The starting design was an 85-residue minibinder that sat against a YlbF family regulator from a Tissierellia bacterium, using three of its helices. All structures and outcomes described here came from model predictions, not from experiments.

Target sequence: MNPYDKARELKTAIELSQDYKKFNEAKEKLEEDKAASEMVEDFREKQFDLQRRQMLGEELGQEEMDKVQELYSILSMNKIAAEYLAAEFSYARLMQDISEILAELME

Starting binder sequence: SERRLSKSERKVLLLLETLAKIFNGDEDVEEVIEILRELGKSLFFFYFKVQRFVRRKKKEGESPKKIFLGKQILHLLILLVIDED

The predicted pose of the binder on its target:
Amino acid sequence: MNPYDKARELKTAIELSQDYKKFNEAKEKLEEDKAASEMVEDFREKQFDLQRRQMLGEELGQEEMDKVQELYSILSMNKIAAEYLAAEFSYARLMQDISEILAELME
Amino acid sequence: SERRLSKSERKVLLLLETLAKIFNGDEDVEEVIEILRELGKSLFFFYFKVQRFVRRKKKEGESPKKIFLGKQILHLLILLVIDED
Repeated sequence: MNPYDKARELKTAIELSQDYKKFNEAKEKLEEDKAASEMVEDFREKQFDLQRRQMLGEELGQEEMDKVQELYSILSMNKIAAEYLAAEFSYARLMQDISEILAELME
Repeated sequence: SERRLSKSERKVLLLLETLAKIFNGDEDVEEVIEILRELGKSLFFFYFKVQRFVRRKKKEGESPKKIFLGKQILHLLILLVIDED
């Protein structure tokens, strides 16, 4: 069994997966809609900062948490933005799961 | 920083600094930070560096809380990786 041939087959399997296809389709639609793109970027920036600060033990005020929840609520009513975030999550999970399989060689 | 970091690289830097604080300024994490500041690498390079680091710390018996936080950093890193062209 040639591991290089199997690695190429894995790449092809990823490219043919619904996760990969839906992510790239949703990303293309998002990039064509400037309002949705700006909303997703704003949400991602706030979410990134919030999660990082929580990992460092910072207490977040209720007002700040309410603003992020409000942004998420608005985002879920935008079909293009919502579909992008869902597809991104699923594709990220696929890639992380594959990465963890390979990482078992280092346990 | 002397080298101008991209938007994505600045987010990676913030995650590496967070990782360094969680692990009390670990020398291996500080080395990865230096690589980012001085040299451009693909985001996959930093993802795999952090992944190897977290797995090594788990094997060495590091606290479950720190391992959990390290895995949360990996999740944020993979989001950055898949959004890069």

The binder's first helix lay along the target's Glu41, Glu45, Phe48, Arg52 and Leu56. Its third helix crossed the target from Met95 to Glu107. Its fourth ran from the target's Met55 to a largely hydrophobic patch around Phe23, Tyr91, Ala92 and Met95.

## Trial 1: position 78

With alanine in place of the binder's Ile78, predicted binding was reduced. Isoleucine, in the fourth helix, had rested against the target's Met95 and Gln96, whereas alanine reached only Gln96. The shorter side chain probably left hydrophobic surface uncovered.

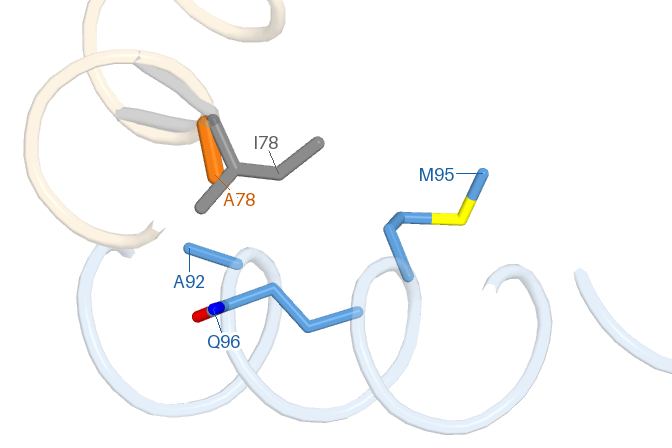
Alanine in place of Ile78 near the target's Ala92, Met95 and Gln96, with the old side chain gray, the new one orange and target residues blue. Each close-up shows one of several predicted models, with close polar atoms joined by dashes; the text goes by what most predictions agree on, which may be fewer bonds.

## Trial 2: positions 52, 73 and 82

Glycine in place of the binder's Arg52, valine in place of Ile73 and glutamate in place of Ile82 gave what was expected to be a weaker binder. Arg52 had only grazed the target, and valine kept the contact with its Met55. Glu82, however, lost the target's Phe23 and Met95 and brought negative charge near its Glu88. That mismatch was a plausible cause, though glycine could also have loosened the third helix.

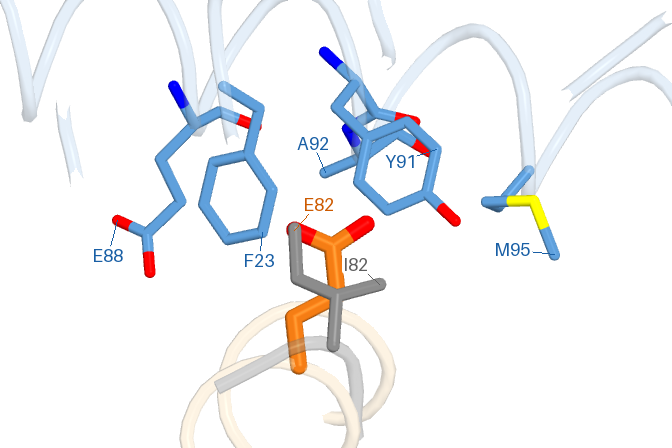
Glutamate in place of Ile82, with the target's Phe23, Glu88, Tyr91, Ala92 and Met95.

## Trial 3: position 47

Phenylalanine in place of the binder's Tyr47 sharply reduced predicted binding. This third-helix tyrosine had both leaned on and hydrogen-bonded to the target's Ser99. Phenylalanine kept the packing but lacked the hydroxyl for the bond, a small change in contacts for so large an effect.

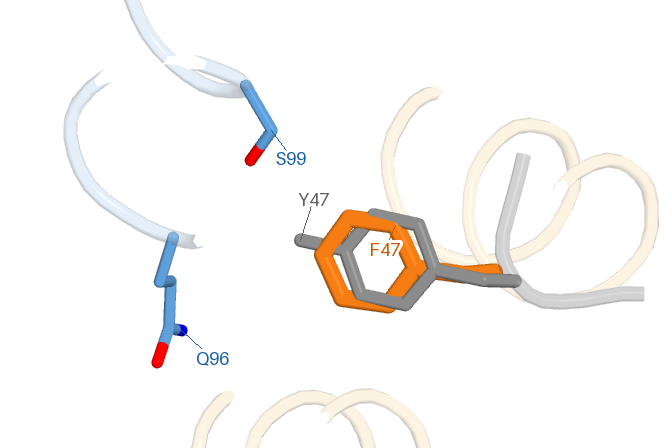
Phenylalanine in place of Tyr47, beside the target's Gln96 and Ser99.

## Trial 4: positions 51, 55 and 82

Isoleucine in place of the binder's Gln51, glutamate in place of Arg55 and leucine in place of Ile82 were together expected to hurt. Ile51 traded hydrogen bonds with the target's Ser99 for packing. Glu55 faced the like charges of the target's Glu100 and Glu107, where arginine had formed salt bridges. Leu82 retained only Tyr91 and Ala92 of the target's patch. Repulsion and poorer fit could both have contributed.

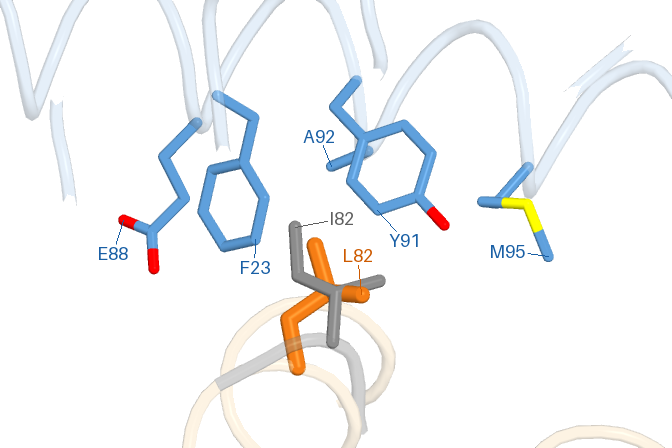
Leucine in place of Ile82, with the target's Phe23, Glu88, Tyr91, Ala92 and Met95.

## Trial 5: position 47

Glutamate in place of the binder's Tyr47 was expected to make a far weaker binder. The model could not place this variant reliably, so no new contacts could be read. Losing the ring and adding an acid near the target's Glu100 might both have been unfavorable.

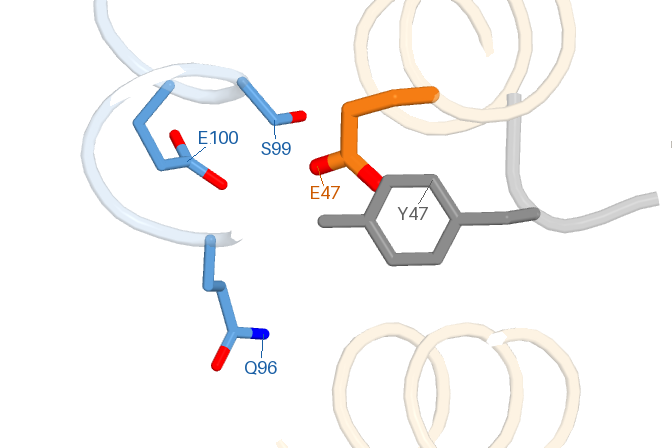
Glutamate in place of Tyr47, laid onto the earlier design's pose near the target's Gln96, Ser99 and Glu100.

## Trial 6: position 47

With lysine in place of the binder's Tyr47, predicted binding was greatly reduced. Lysine still hydrogen-bonded to the target's Ser99 but did not pack against it, and the binder's Ile78 and Ile82 both lost the target's Met95. The ring may have helped to seat the neighboring helix.

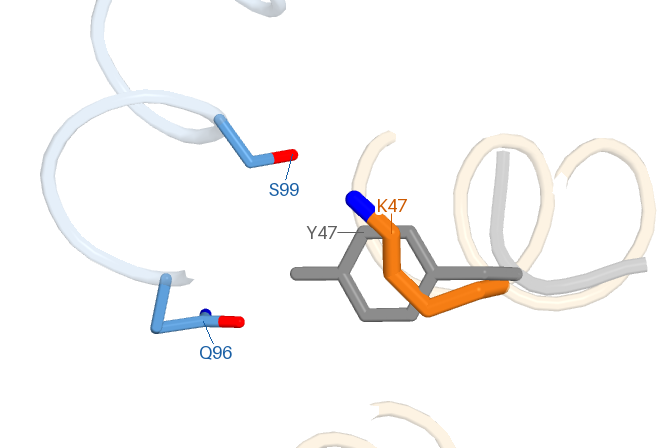
Lysine in place of Tyr47, beside the target's Gln96 and Ser99.

## Trial 7: position 47

Glutamine in place of the binder's Tyr47 was far inferior by the score. It too kept the hydrogen bond to the target's Ser99 without the packing, and the binder's Ile78 again lost the target's Met95. Neither a plain ring nor a flexible polar group had sufficed, suggesting that the site suited tyrosine's combination of shape and polarity.

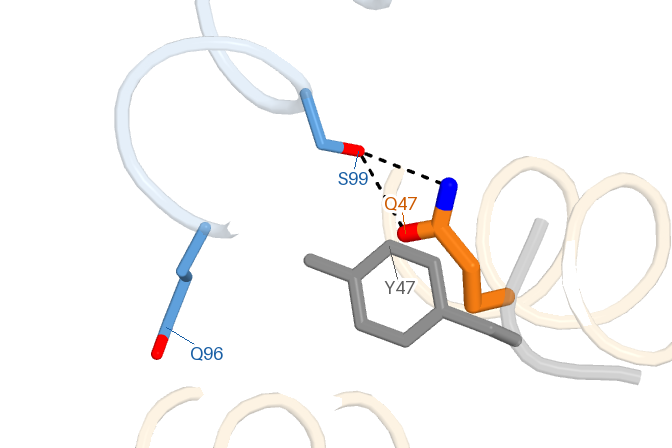
Glutamine in place of Tyr47, beside the target's Gln96 and Ser99.

## Trial 8: position 74

Phenylalanine in place of the binder's Leu74 was expected to hurt badly. Leucine, in the fourth helix, had only brushed the target's Gln96, and the ring now pressed against it. Meanwhile the binder's Arg55 lost the target's Glu100 and Ala103, and its Asp83 lost a hydrogen bond to the target's Tyr84. The added bulk may have shifted the binder's seating.

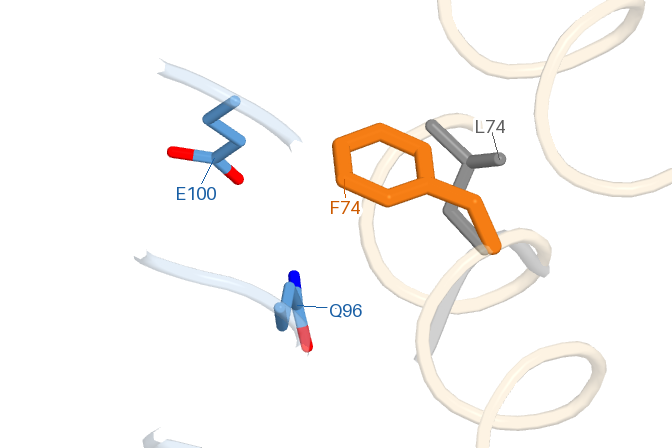
Phenylalanine in place of Leu74, near the target's Gln96 and Glu100.

## Trial 9: positions 7, 14 and 55

Glutamate in place of the binder's Lys7, asparagine in place of Leu14 and lysine in place of Arg55 left predicted binding about the same. Glu7 exchanged salt bridges for like charge near the target's Glu41 and Glu45, and Asn14 gave up packing on its Phe48 and Arg52. Lys55 still paired with the target's Glu100. These first-helix contacts seemed to matter less than their appearance suggested.

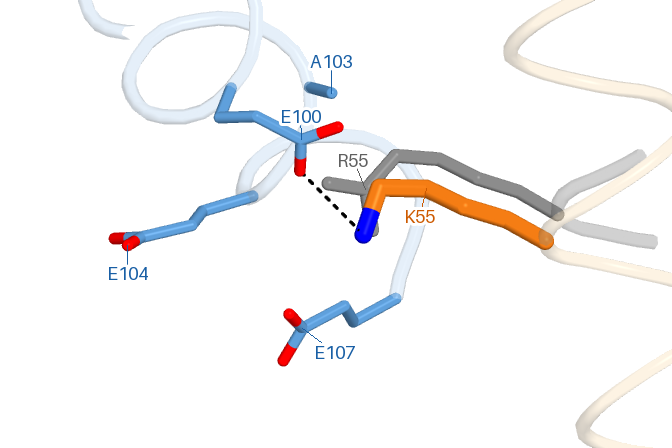
Lysine in place of Arg55, with the target's Glu100, Ala103, Glu104 and Glu107.

## Trial 10: position 51

With leucine in place of the binder's Gln51, predicted binding was improved. Glutamine had hydrogen-bonded to the target's Ser99, whereas leucine packed across Ser99, Glu100 and Ala103. The binder's Phe48 also settled onto the target's Leu102, Ala103 and Met106. Nonpolar contact apparently outweighed the lost bonds. The binder's Tyr47 lost its bond to Ser99 too, so that bond alone could not explain tyrosine's importance. Leu51 was carried forward in the best design so far.

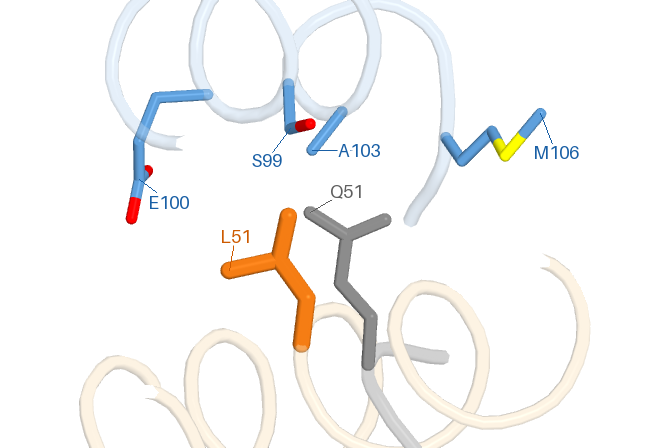
Leucine in place of Gln51, with the target's Ser99, Glu100, Ala103 and Met106.

## Trial 11: position 69

Tyrosine in place of the binder's Leu69 made no real difference to predicted binding. Both side chains lay against the target's Met55, suggesting that this fourth-helix site had room for a ring but gained little from one.

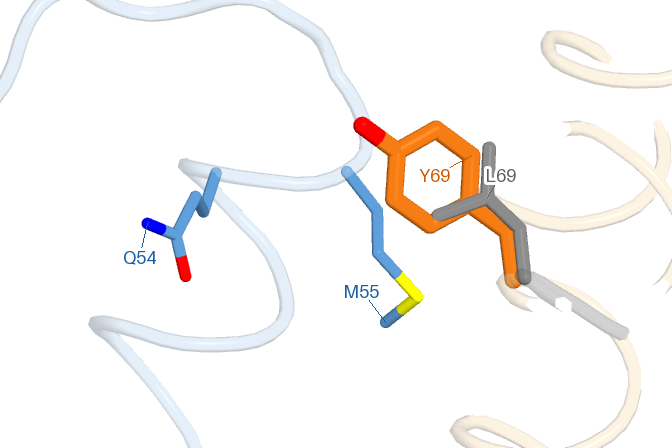
Tyrosine in place of Leu69, near the target's Gln54 and Met55.

## Trial 12: positions 44, 59 and 83

Tyrosine in place of the binder's Phe44, arginine in place of Lys59 and asparagine in place of Asp83 produced what was expected to be a stronger binder. Tyr44 hydrogen-bonded to the target's Ser99, which phenylalanine had merely skimmed. Arg59 reached the target's Glu107, where lysine had made no lasting contact. Asn83 kept the bond to the target's Tyr84 and replaced a like-charge encounter with its Glu88 by a hydrogen bond. Any of the three might have helped, and all joined Leu51 in the best design so far.

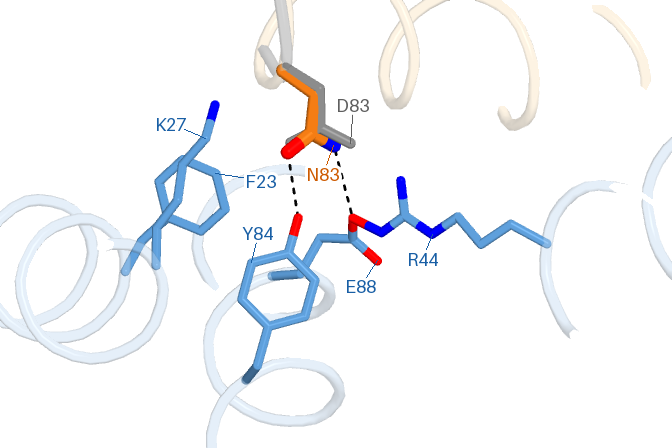
Asparagine in place of Asp83, with the target's Lys27, Arg44, Tyr84 and Glu88.

## Trial 13: positions 30, 48 and 79

Predicted binding was essentially unchanged with leucine in place of the binder's Glu30, methionine in place of Phe48 and asparagine in place of Leu79. Position 30, in the second helix, stayed out of the interface. Met48 kept the target's Ala103 and Met106 while exchanging Leu102 for Ser99, which may have been an even trade. Asn79 gave up firm packing on the target's Glu88.

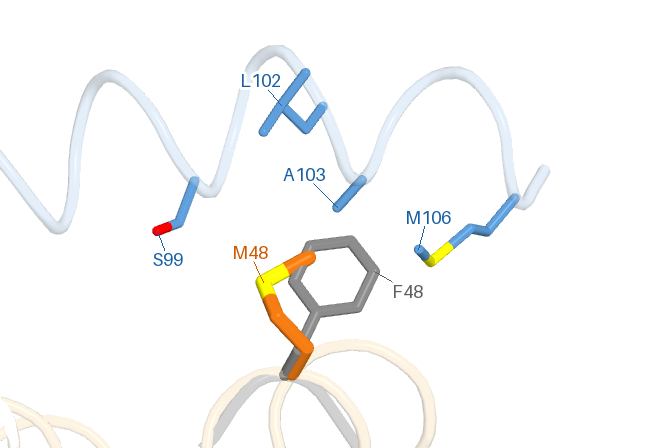
Methionine in place of Phe48, with the target's Ser99, Leu102, Ala103 and Met106.

## Trial 14: positions 76, 78 and 79

Methionine in place of the binder's Leu76, methionine in place of Ile78 and asparagine in place of Leu79 were jointly expected neither to help nor to hurt. Met76 spread from the target's Gln51 to its Phe48 and Met55, and Met78 added Ala92 to the Met95 and Gln96 contacts. Asn79 hardly met the target, and the binder's Ile82 lost the target's Met95. Gains and losses may have cancelled.

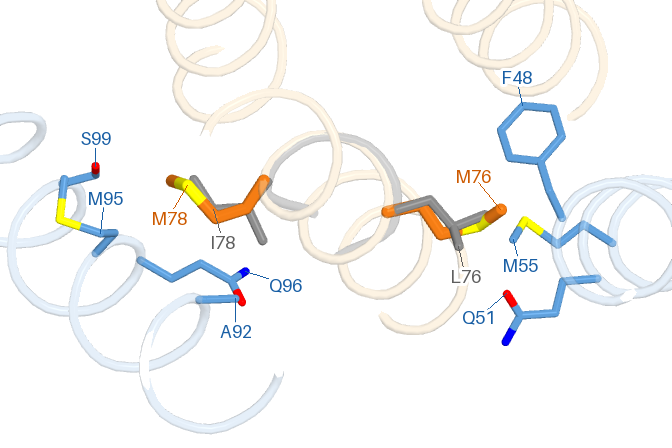
Methionines in place of Leu76 and Ile78, with the target's Phe48, Gln51, Met55, Ala92, Met95 and Gln96.

## Trial 15: position 48

On its own, methionine in place of the binder's Phe48 left predicted binding about level. It touched the target's Ser99 and Ala103 instead of Leu102, Ala103 and Met106. A flexible hydrophobic side chain could apparently stand in for the ring.

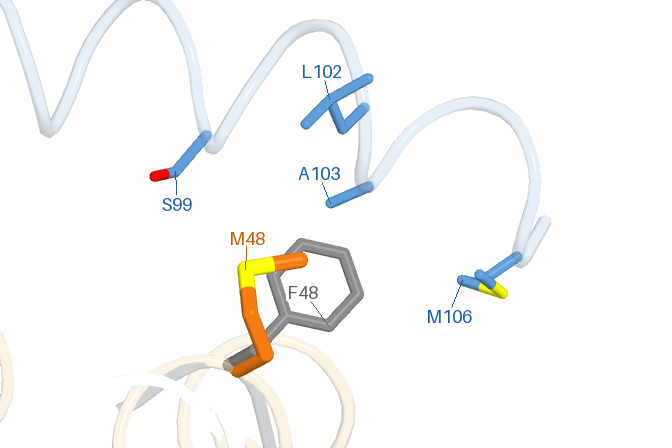
Methionine in place of Phe48, near the target's Ser99, Leu102, Ala103 and Met106.

## Trial 16: position 76

Methionine in place of the binder's Leu76, as a single substitution, was inferior by the score. It again added the target's Phe48 and Met55 to the Gln51 contact, so the contacts did not explain the decline. Its companions in trial 14 may have masked a cost.

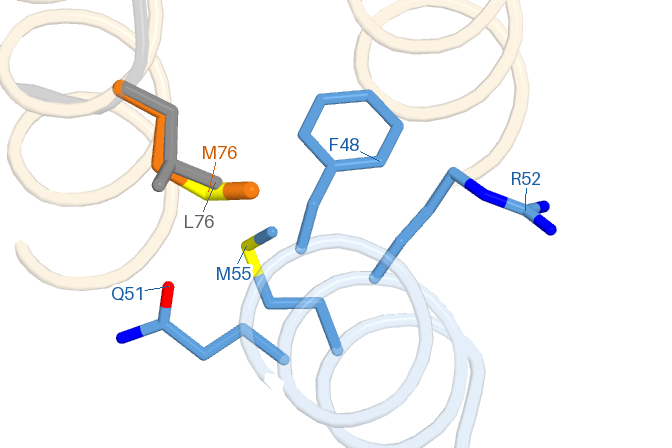
Methionine in place of Leu76, with the target's Phe48, Gln51, Arg52 and Met55.

## The final design

The best design overall came from trial 12 and carried Tyr44, Leu51, Arg59 and Asn83. It was expected to be a much stronger binder than the start, and its interface was modelled with confidence.

Final binder sequence: SERRLSKSERKVLLLLETLAKIFNGDEDVEEVIEILRELGKSLYFFYFKVLRFVRRKKREGESPKKIFLGKQILHLLILLVINED

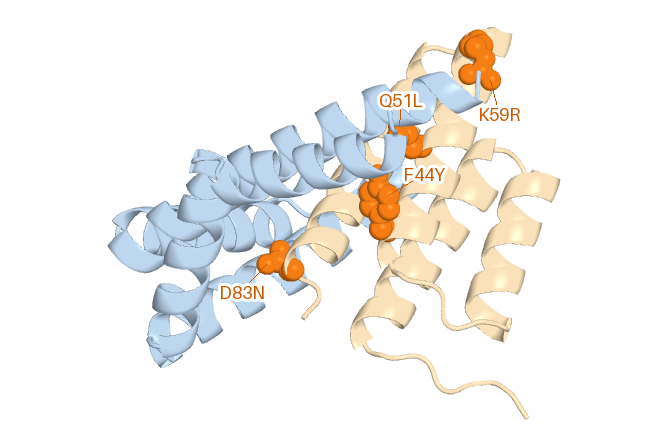
The whole final complex, with the target pale blue, the binder pale orange and the side chains that differ from the start as orange spheres.

## What the target wants

The predictions favored a binder whose third and fourth helices closely covered the target from Tyr84 to Glu107. Binder position 47 needed tyrosine among the residues tried. Position 51 preferred leucine to glutamine against the target's Ala103, and position 48 accepted phenylalanine or methionine. Position 78 needed more hydrophobic bulk than alanine beside the target's Met95, and leucine was preferred at 74 and 76.

Evidence from combined substitutions was less direct. It favored isoleucine at binder position 82, positive side chains at 55 and 59 near the target's Glu100 and Glu107, tyrosine at 44 facing its Ser99, and a neutral amide at 83 beside its Glu88. Binder positions 7, 14, 69 and 79 appeared more tolerant.

The predictions argued against replacing the binder's Tyr47, crowding position 74 with a ring or, more tentatively, placing acids near the target's Glu88, Glu100 and Glu107. Extra contacts alone did not reliably improve predicted binding.